The target is a GCN5-related N-acetyltransferase from Bacillota.

Target sequence: MKFEYLVEDQKYIPLIATWLHKEFVENFKPGISLENVVQKLYSHKKLEFPITIIAKEGDQCIGTVSLFENDFKGMKVKPWLASLIVDKQHRGTGIGKGLINEITNVALNMGYKKLYLRTEHAAEYYKKLGWLFIDKRTDDSGIETELFSKEIN

Starting nanobody, numbered sequentially along the chain: QVQLQESGGGLVQAGGSLRLSCATSTHLSNLKVMAWFRQAPGKEREFVAVLWLEVSFRDYANSVKNRFTISRDNAKNTVYLQMNSLKPEDTAVYYCAASRDDVKGWSASNFDNWGQGTQVTVSS

Predicted structure:
């Protein structure tokens, strides 16, 4: 299994966009098309926000995770782990942990000492991985979410 | 099962051009990805070009970039490969491939639907 920056292997953009659109956009932001998600992913970078890392097995992309400057308007902190998706056929095999570790190393190399995330349904997963619960809040759309942080060094 | 039929192959001199066509038995809107592969004698089938049909995305093997262009005609349910500045190294059987689902990579093993192929021969 290998990890790469999406910007260095952009042939996977349509696949990643399809996953992101289905998981995070289709039911929450009906005005945002799959093409819009494709175009946003072209702007993802290596050394500045937003950043996306993919996991590969051979020539197949099997997971993705991103690092954003912000993912919750109610908090003025950065950076945020977001958009974590593991291919359905590869779930439960440690790929999610691997992606989290890689994006944590990206944040470390950028000079950050703390990483943040929000989750609506996976709080116990992140607690088991050593993430610290911060608070439960409601975003601008009325969605209740749990906020976590992790010291990174 | 999607039926794919390639045409447009033939013999051409180096520096010349050919346009390959791949007609499908279904509307292109029923497919997510179409691709061209090629196979020279004694070699494995190699990726040439890919088109994601729902979005503005195309990609090419490094060996054909800026010489080959994949395109489509929805009214004819056909995808094309325009091949310019042909070289003897481009000599191969060219195959059209399709998927109804997203593909996770560009190797031949990621595609389940194939045409029978069309021969392209580039003479020096």
């Amino acid at each position: 299994m290998k990890f790469e920056y999406l910007v260095e292997d952009q042939k996977y953009i349509p696949l990643i966009a399809t996953w992101l659109h289905k998981e995070f956009v289709e039911n929450f932001k009906p005005g945002i098309s799959l093409e819009n998600v494709v175009q946003k992913l072209y702007s993802h970078k290596k050394l500045e926000f937003p950043i996306t890392i993919i996991a590969k097995e051979g020539d197949q992309c099997i997971g993705t995770v991103s690092l954003f400057e912000n993912d919750f308007k109610g908090m003025k902190v950065k950076p945020w782990l977001a958009s974590l998706i593991v291919d359905k056929q590869h779930r439960g095999t440690g790929i999610g942990k691997g992606l989290i570790n890689e994006i944590t190393n990206v944040a470390l190399n950028m000079g950050y000492k703390k990483l943040y995330l929000r989750t609506e349904h996976a709080a116990e997963y992140y607690k088991k991985l050593g993430w610290l619960f911060i608070d439960k809040r409601t975003d601008d759309s009325g969605i209740e979410t749990e906020l976590f942080s992790k010291e990174i060094n | 099962q999607v039926q794919l039929q390639e045409s447009g192959g033939g013999l051409v001199q180096a520096g010349g051009s050919l346009r390959l066509s791949c007609a499908t038995s279904t509307h292109l809107s029923n497919l997510k990805v179409m691709a061209w592969f090629r196979q020279a004698p004694g070699k494995e089938r190699e990726f040439v070009a890919v088109l994601w049909l729902e979005v503005s995305f195309r990609d090419y093997a490094n060996s054909v970039k800026n010489r080959f262009t994949i395109s489509r005609d929805n009214a004819k349910n056909t995808v094309y490969l325009q091949m310019n500045s042909l070289k003897p190294e481009d000599t191969a059987v060219y195959y059209c491939a399709a998927s109804r689902d997203d593909v996770k990579g560009w190797s031949a093993s990621n595609f389940d639907n194939w045409g029978q192929g069309t021969q392209v021969t580039v003479s020096s």

All structures and binding effects described here are computed estimates, which only experiments could confirm.

## Round 1: K104W

Lys104, in the nanobody's CDR3, lies against the target's Leu15, Gln60 and Asp87. It forms a salt bridge with Asp87, a hydrogen bond with Gln89 and a backbone-to-backbone hydrogen bond with Cys61. With tryptophan in its place, predicted engagement of the target wanes sharply.

The variant cannot be placed reliably on the target, so its contacts are unknown. A rigid indole ring is probably too bulky for a space that holds a slim, flexible lysine.

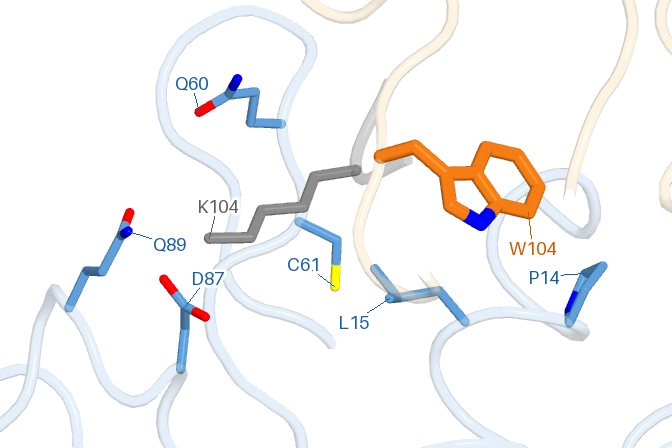
K104W laid onto the parent's pose near target Leu15, Gln60 and Asp87, with the old side chain gray, the new one orange and target residues blue. Dashes in these pictures mark polar contacts in a single prediction; the text goes by what most predictions agree on, which may be fewer bonds.

## Round 2: S56E

Ser56 in CDR2 makes a backbone hydrogen bond to the target's Glu35. For S56E, the model expects binding to fall steeply.

No dependable binding geometry emerges. Glutamate has the same backbone groups as serine, so the likelier problem is its side chain, which brings a negative charge close to that of Glu35.

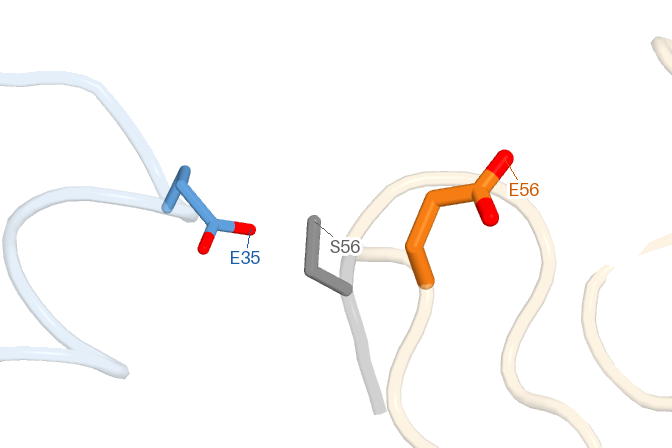
S56E laid onto the parent's pose beside target Glu35.

## Round 3: S56R

The same serine, with its backbone bond to target Glu35, now becomes arginine. The variant is predicted to bind about as strongly as the parent sequence.

Arg56 keeps the backbone bond but adds no salt bridge. A long side chain evidently can fit here, which supports charge as the trouble with glutamate. Still, placing opposite charges near each other does not guarantee that they pair, and Ser56 stays.

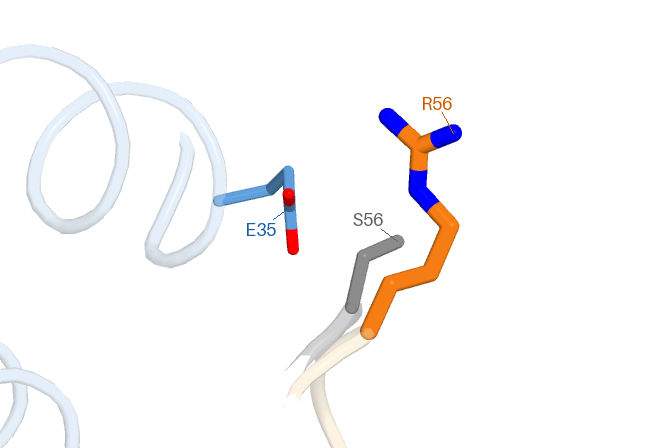
S56R beside target Glu35.

## Round 4: G105R

Gly105 in CDR3 only grazes the target's Tyr12 and Asp59. Given G105R, the variant is expected to fall far short of the parent sequence in binding the target.

The prediction does not settle on a complex. Glycine needs little room and can adopt backbone angles that other residues find costly, so arginine may crowd the target or distort the loop.

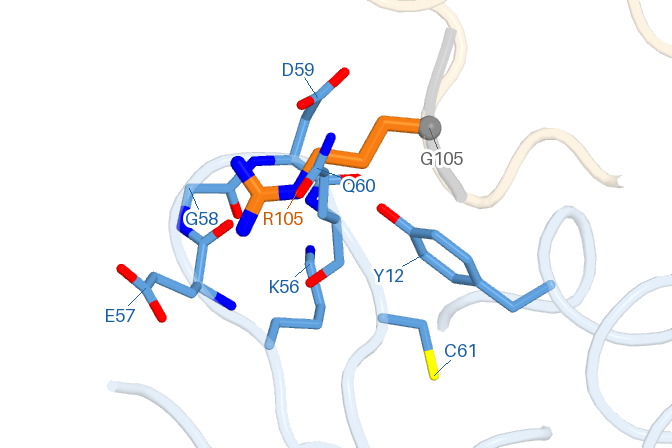
G105R laid onto the parent's pose near target Tyr12, Asp59 and Gln60.

## Round 5: V103T

Val103 in CDR3 makes only a glancing contact with the target's Leu15, and threonine exchanges one of its methyl groups for a hydroxyl. This replacement pushes predicted binding a long way downward.

The modelled complex becomes uncertain, and so light a contact does not explain the loss. Valine may help support the nanobody's own loop, a job that a polar group could do poorly.

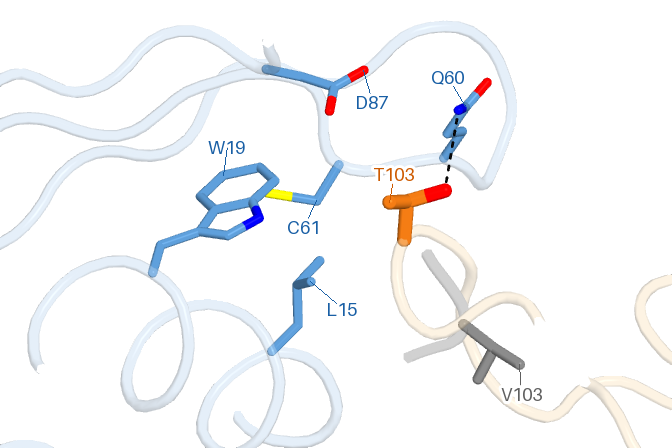
V103T near target Leu15 and Trp19.

## Round 6: G105D

Gly105, at the fringe of target Tyr12 and Asp59, is this time replaced by aspartate. The consequence in the model is that binding worsens greatly.

Again there is no trustworthy pose. Repulsion from Asp59 could contribute, but positive and negative side chains both fare badly here. The simpler inference is that the position needs glycine's small size or backbone freedom.

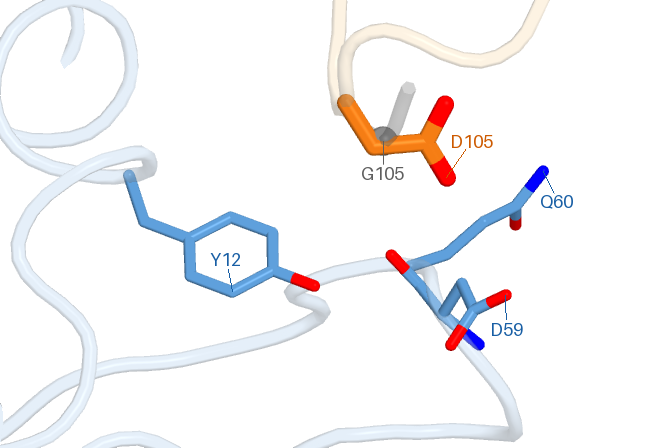
G105D near target Tyr12, Asp59 and Gln60.

## Round 7: K104D

This replacement reverses the charge of Lys104, which rests against target Leu15 and Gln60 and pairs with Asp87. Predicted engagement of the target drops heavily.

The variant's position on the target is unresolved. Aspartate would probably set a carboxylate near Asp87, and it lacks the hydrocarbon stretch that lysine can lay against Leu15.

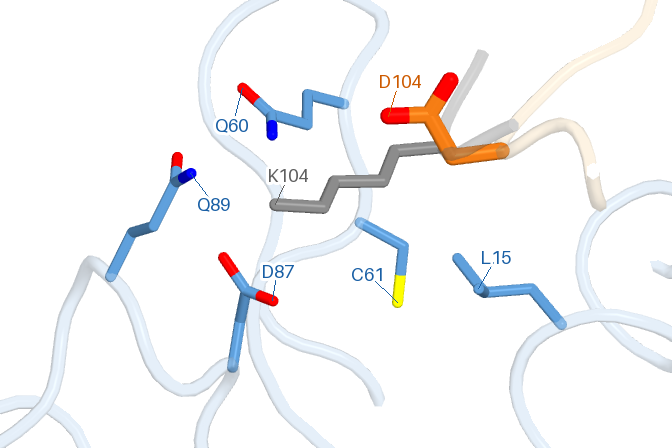
K104D near target Leu15, Gln60 and Asp87.

## Round 8: D102W

Asp102 in CDR3 touches Leu15 and Thr18 on a target helix. For D102W, the model expects binding to fall.

No firm set of contacts can be read from the prediction. Although this surface is partly nonpolar, tryptophan may simply be too large to fit between the loop and the helix.

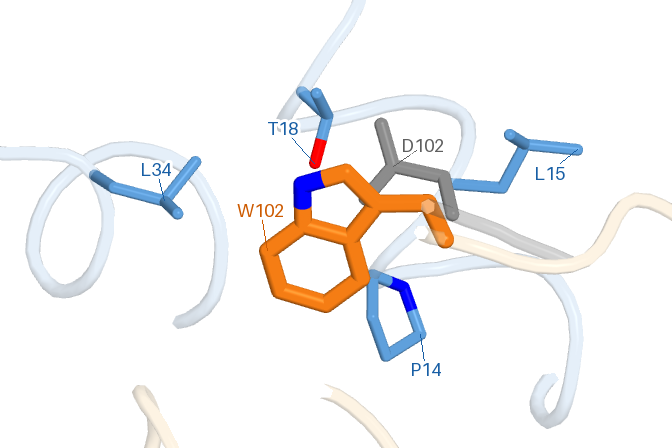
D102W near target Leu15 and Thr18.

## Round 9: V55I

Val55 in CDR2 nestles against the target's Leu34, Glu35 and Val38, and isoleucine lengthens it by one carbon. The variant is predicted to bind less strongly than the parent sequence.

Its placement is uncertain. Since both residues are branched and hydrophobic, the result suggests a close fit with little spare room.

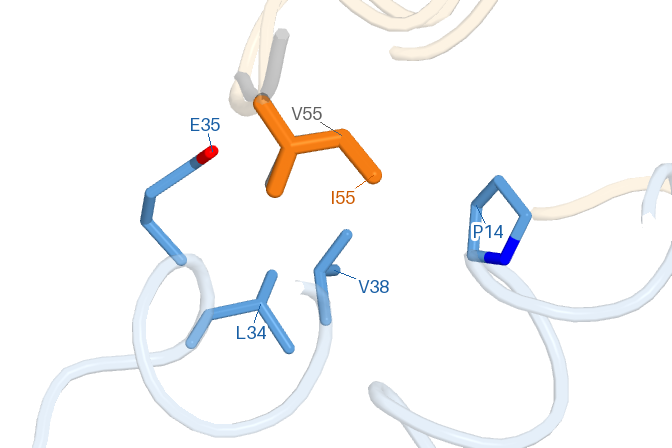
V55I laid onto the parent's pose near target Leu34, Glu35 and Val38.

## Round 10: S107R

Ser107 in CDR3 hydrogen-bonds to the target's Asp59 through both its backbone and its side chain. Given S107R, the variant is expected to fall short of the parent sequence.

The model offers no reliable arrangement of the two proteins. Arginine could in principle pair with aspartate, but it probably cannot reproduce the short-range geometry of serine's hydroxyl. The starting design remains the parent sequence.

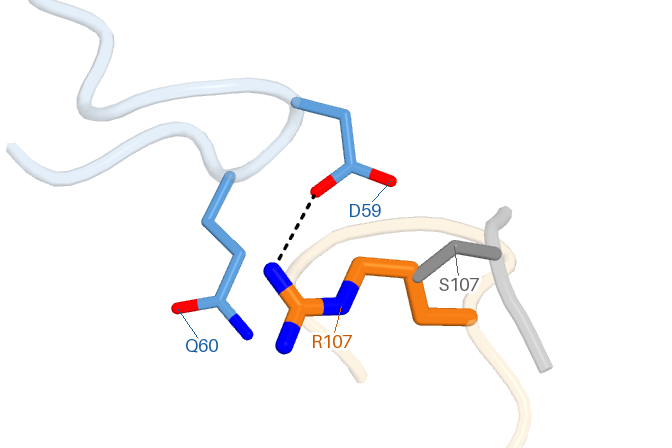
S107R near target Asp59 and Gln60.

## Round 11: K104L

Leucine now replaces Lys104, which contacts target Leu15 and Gln60, bonds to Cys61 and Gln89, and makes the salt bridge with Asp87. This pushes predicted binding upward.

Leu104 keeps the packing against Leu15, Gln60 and Asp87 and the backbone bond with Cys61, while the salt bridge and the Gln89 bond disappear. The positive charge is therefore dispensable in the model. The site seems to prefer a medium-sized hydrophobic group, which avoids tryptophan's bulk, aspartate's charge and the cost of stripping water from lysine. K104L enters the parent sequence.

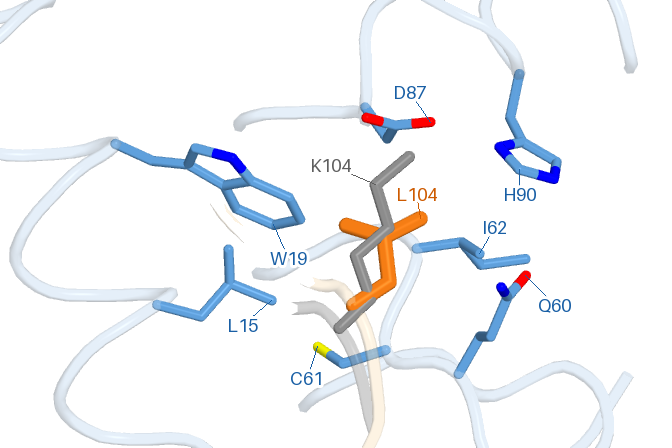
K104L among target Leu15, Trp19, Gln60, Cys61 and Asp87.

## Round 12: F57W

Phe57 in CDR2 lies against Lys11 and Pro14 of the target. When it becomes tryptophan, modelled binding improves.

Trp57 retains both contacts and gains a hydrogen bond to the target's Tyr42. The indole offers an aromatic face, as phenylalanine does, along with an NH donor that phenylalanine lacks. That combination probably accounts for the gain, and F57W is carried forward with K104L.

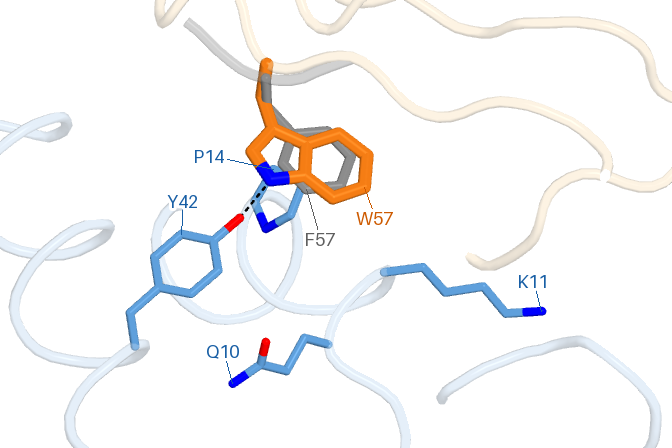
F57W near target Lys11, Pro14 and Tyr42.

## Round 13: D102P

Asp102, in contact with target Leu15 and Thr18, is replaced by proline. Predicted engagement of the target intensifies greatly.

Pro102 touches only Thr18, but the nanobody's Leu104 now also reaches the target's Trp19. Proline restricts the backbone and may hold CDR3 in a shape that seats the leucine better. It also removes a charge without adding the bulk that tryptophan brought to this position. D102P joins the parent sequence.

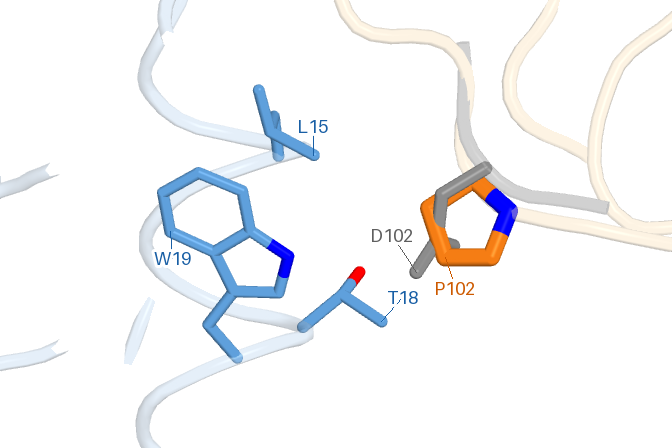
D102P near target Leu15, Thr18 and Trp19.

## Round 14: N110L

In the current parent sequence, Asn110 of CDR3 hydrogen-bonds to the target's Gln60. For N110L, the model expects binding to fall.

Leu110 still touches Gln60, but its side chain cannot hydrogen-bond. The loss also spreads, as the nanobody's Trp106 and Ser107 give up their hydrogen bonds to target Asp59. Asparagine apparently helps position this whole stretch of the loop, and it is retained.

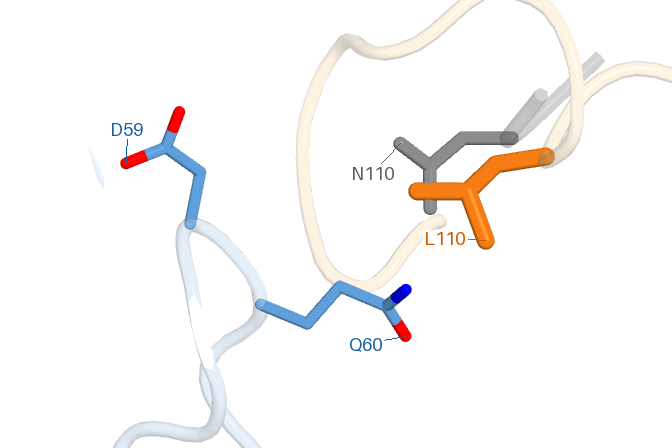
N110L near target Asp59 and Gln60.

## Round 15: W106Y

Trp106 in CDR3 rests on the target's Lys11 and makes a backbone hydrogen bond to Asp59. The W106Y variant is predicted to bind more strongly than the parent sequence.

Tyr106 preserves both interactions and adds a hydrogen bond to the backbone of Lys11. Its ring probably supplies enough packing surface while placing a hydroxyl within reach of a partner. W106Y is kept.

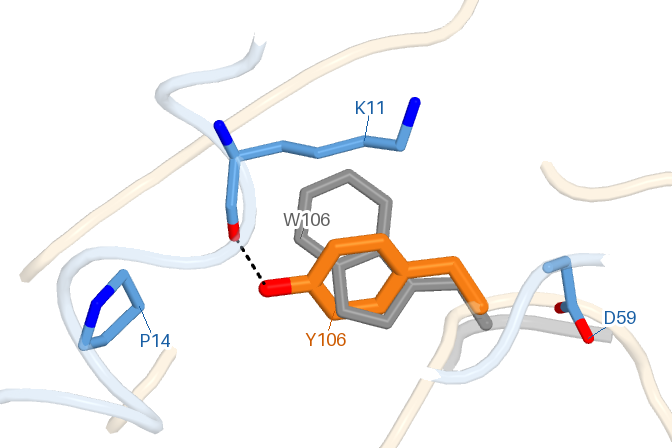
W106Y near target Lys11, Pro14 and Asp59.

## The resulting design

The best design is F57W/D102P/K104L/W106Y. It is predicted to bind far better than the starting nanobody, and its interface is modelled with confidence.

Final sequence: QVQLQESGGGLVQAGGSLRLSCATSTHLSNLKVMAWFRQAPGKEREFVAVLWLEVSWRDYANSVKNRFTISRDNAKNTVYLQMNSLKPEDTAVYYCAASRDPVLGYSASNFDNWGQGTQVTVSS

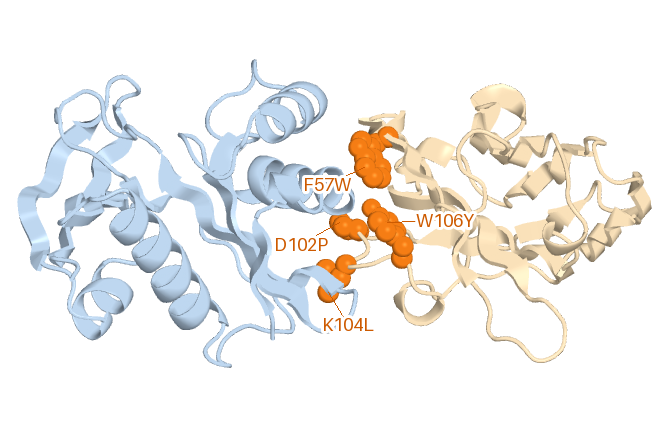
The whole final complex, with the target pale blue, the nanobody pale orange and the side chains that differ from the start as orange spheres.

## What this target wants

The predictions favor closely fitted nonpolar side chains against the target's helices. In CDR3, leucine at 104 meets target Leu15 and Trp19 while its backbone pairs with Cys61, and proline at 102 sits against Thr18. In CDR2, Trp52 covers target Pro14 and Leu15, Glu54 touches Leu34, and Val55 fits against Leu34, Glu35 and Val38. Positions 52 and 54 are untested, so their ideal side chains are unknown.

Around target Lys11, the predictions favor aromatic residues that also hydrogen-bond: tryptophan at 57, reaching Tyr42, and tyrosine at 106, reaching the Lys11 backbone. Target Asp59 and Gln60 are best served by small polar partners, the nanobody's Ser107 and Asn110, which bonds to both in the final design. Val103 and Gly105 appear worth preserving despite their slight contact with the target.

The predictions argue against bulky rings at nanobody positions 102 and 104, extra length at 55, a hydrophobic residue at 110, and acidic side chains at 56, 104 or 105, all near target carboxylates. Adding arginine near those carboxylates brings no computed gain either: it is neutral at 56 and harmful at 105 and 107. Shape and well-placed hydrogen bonds appear to count for more on this surface than pairing opposite charges.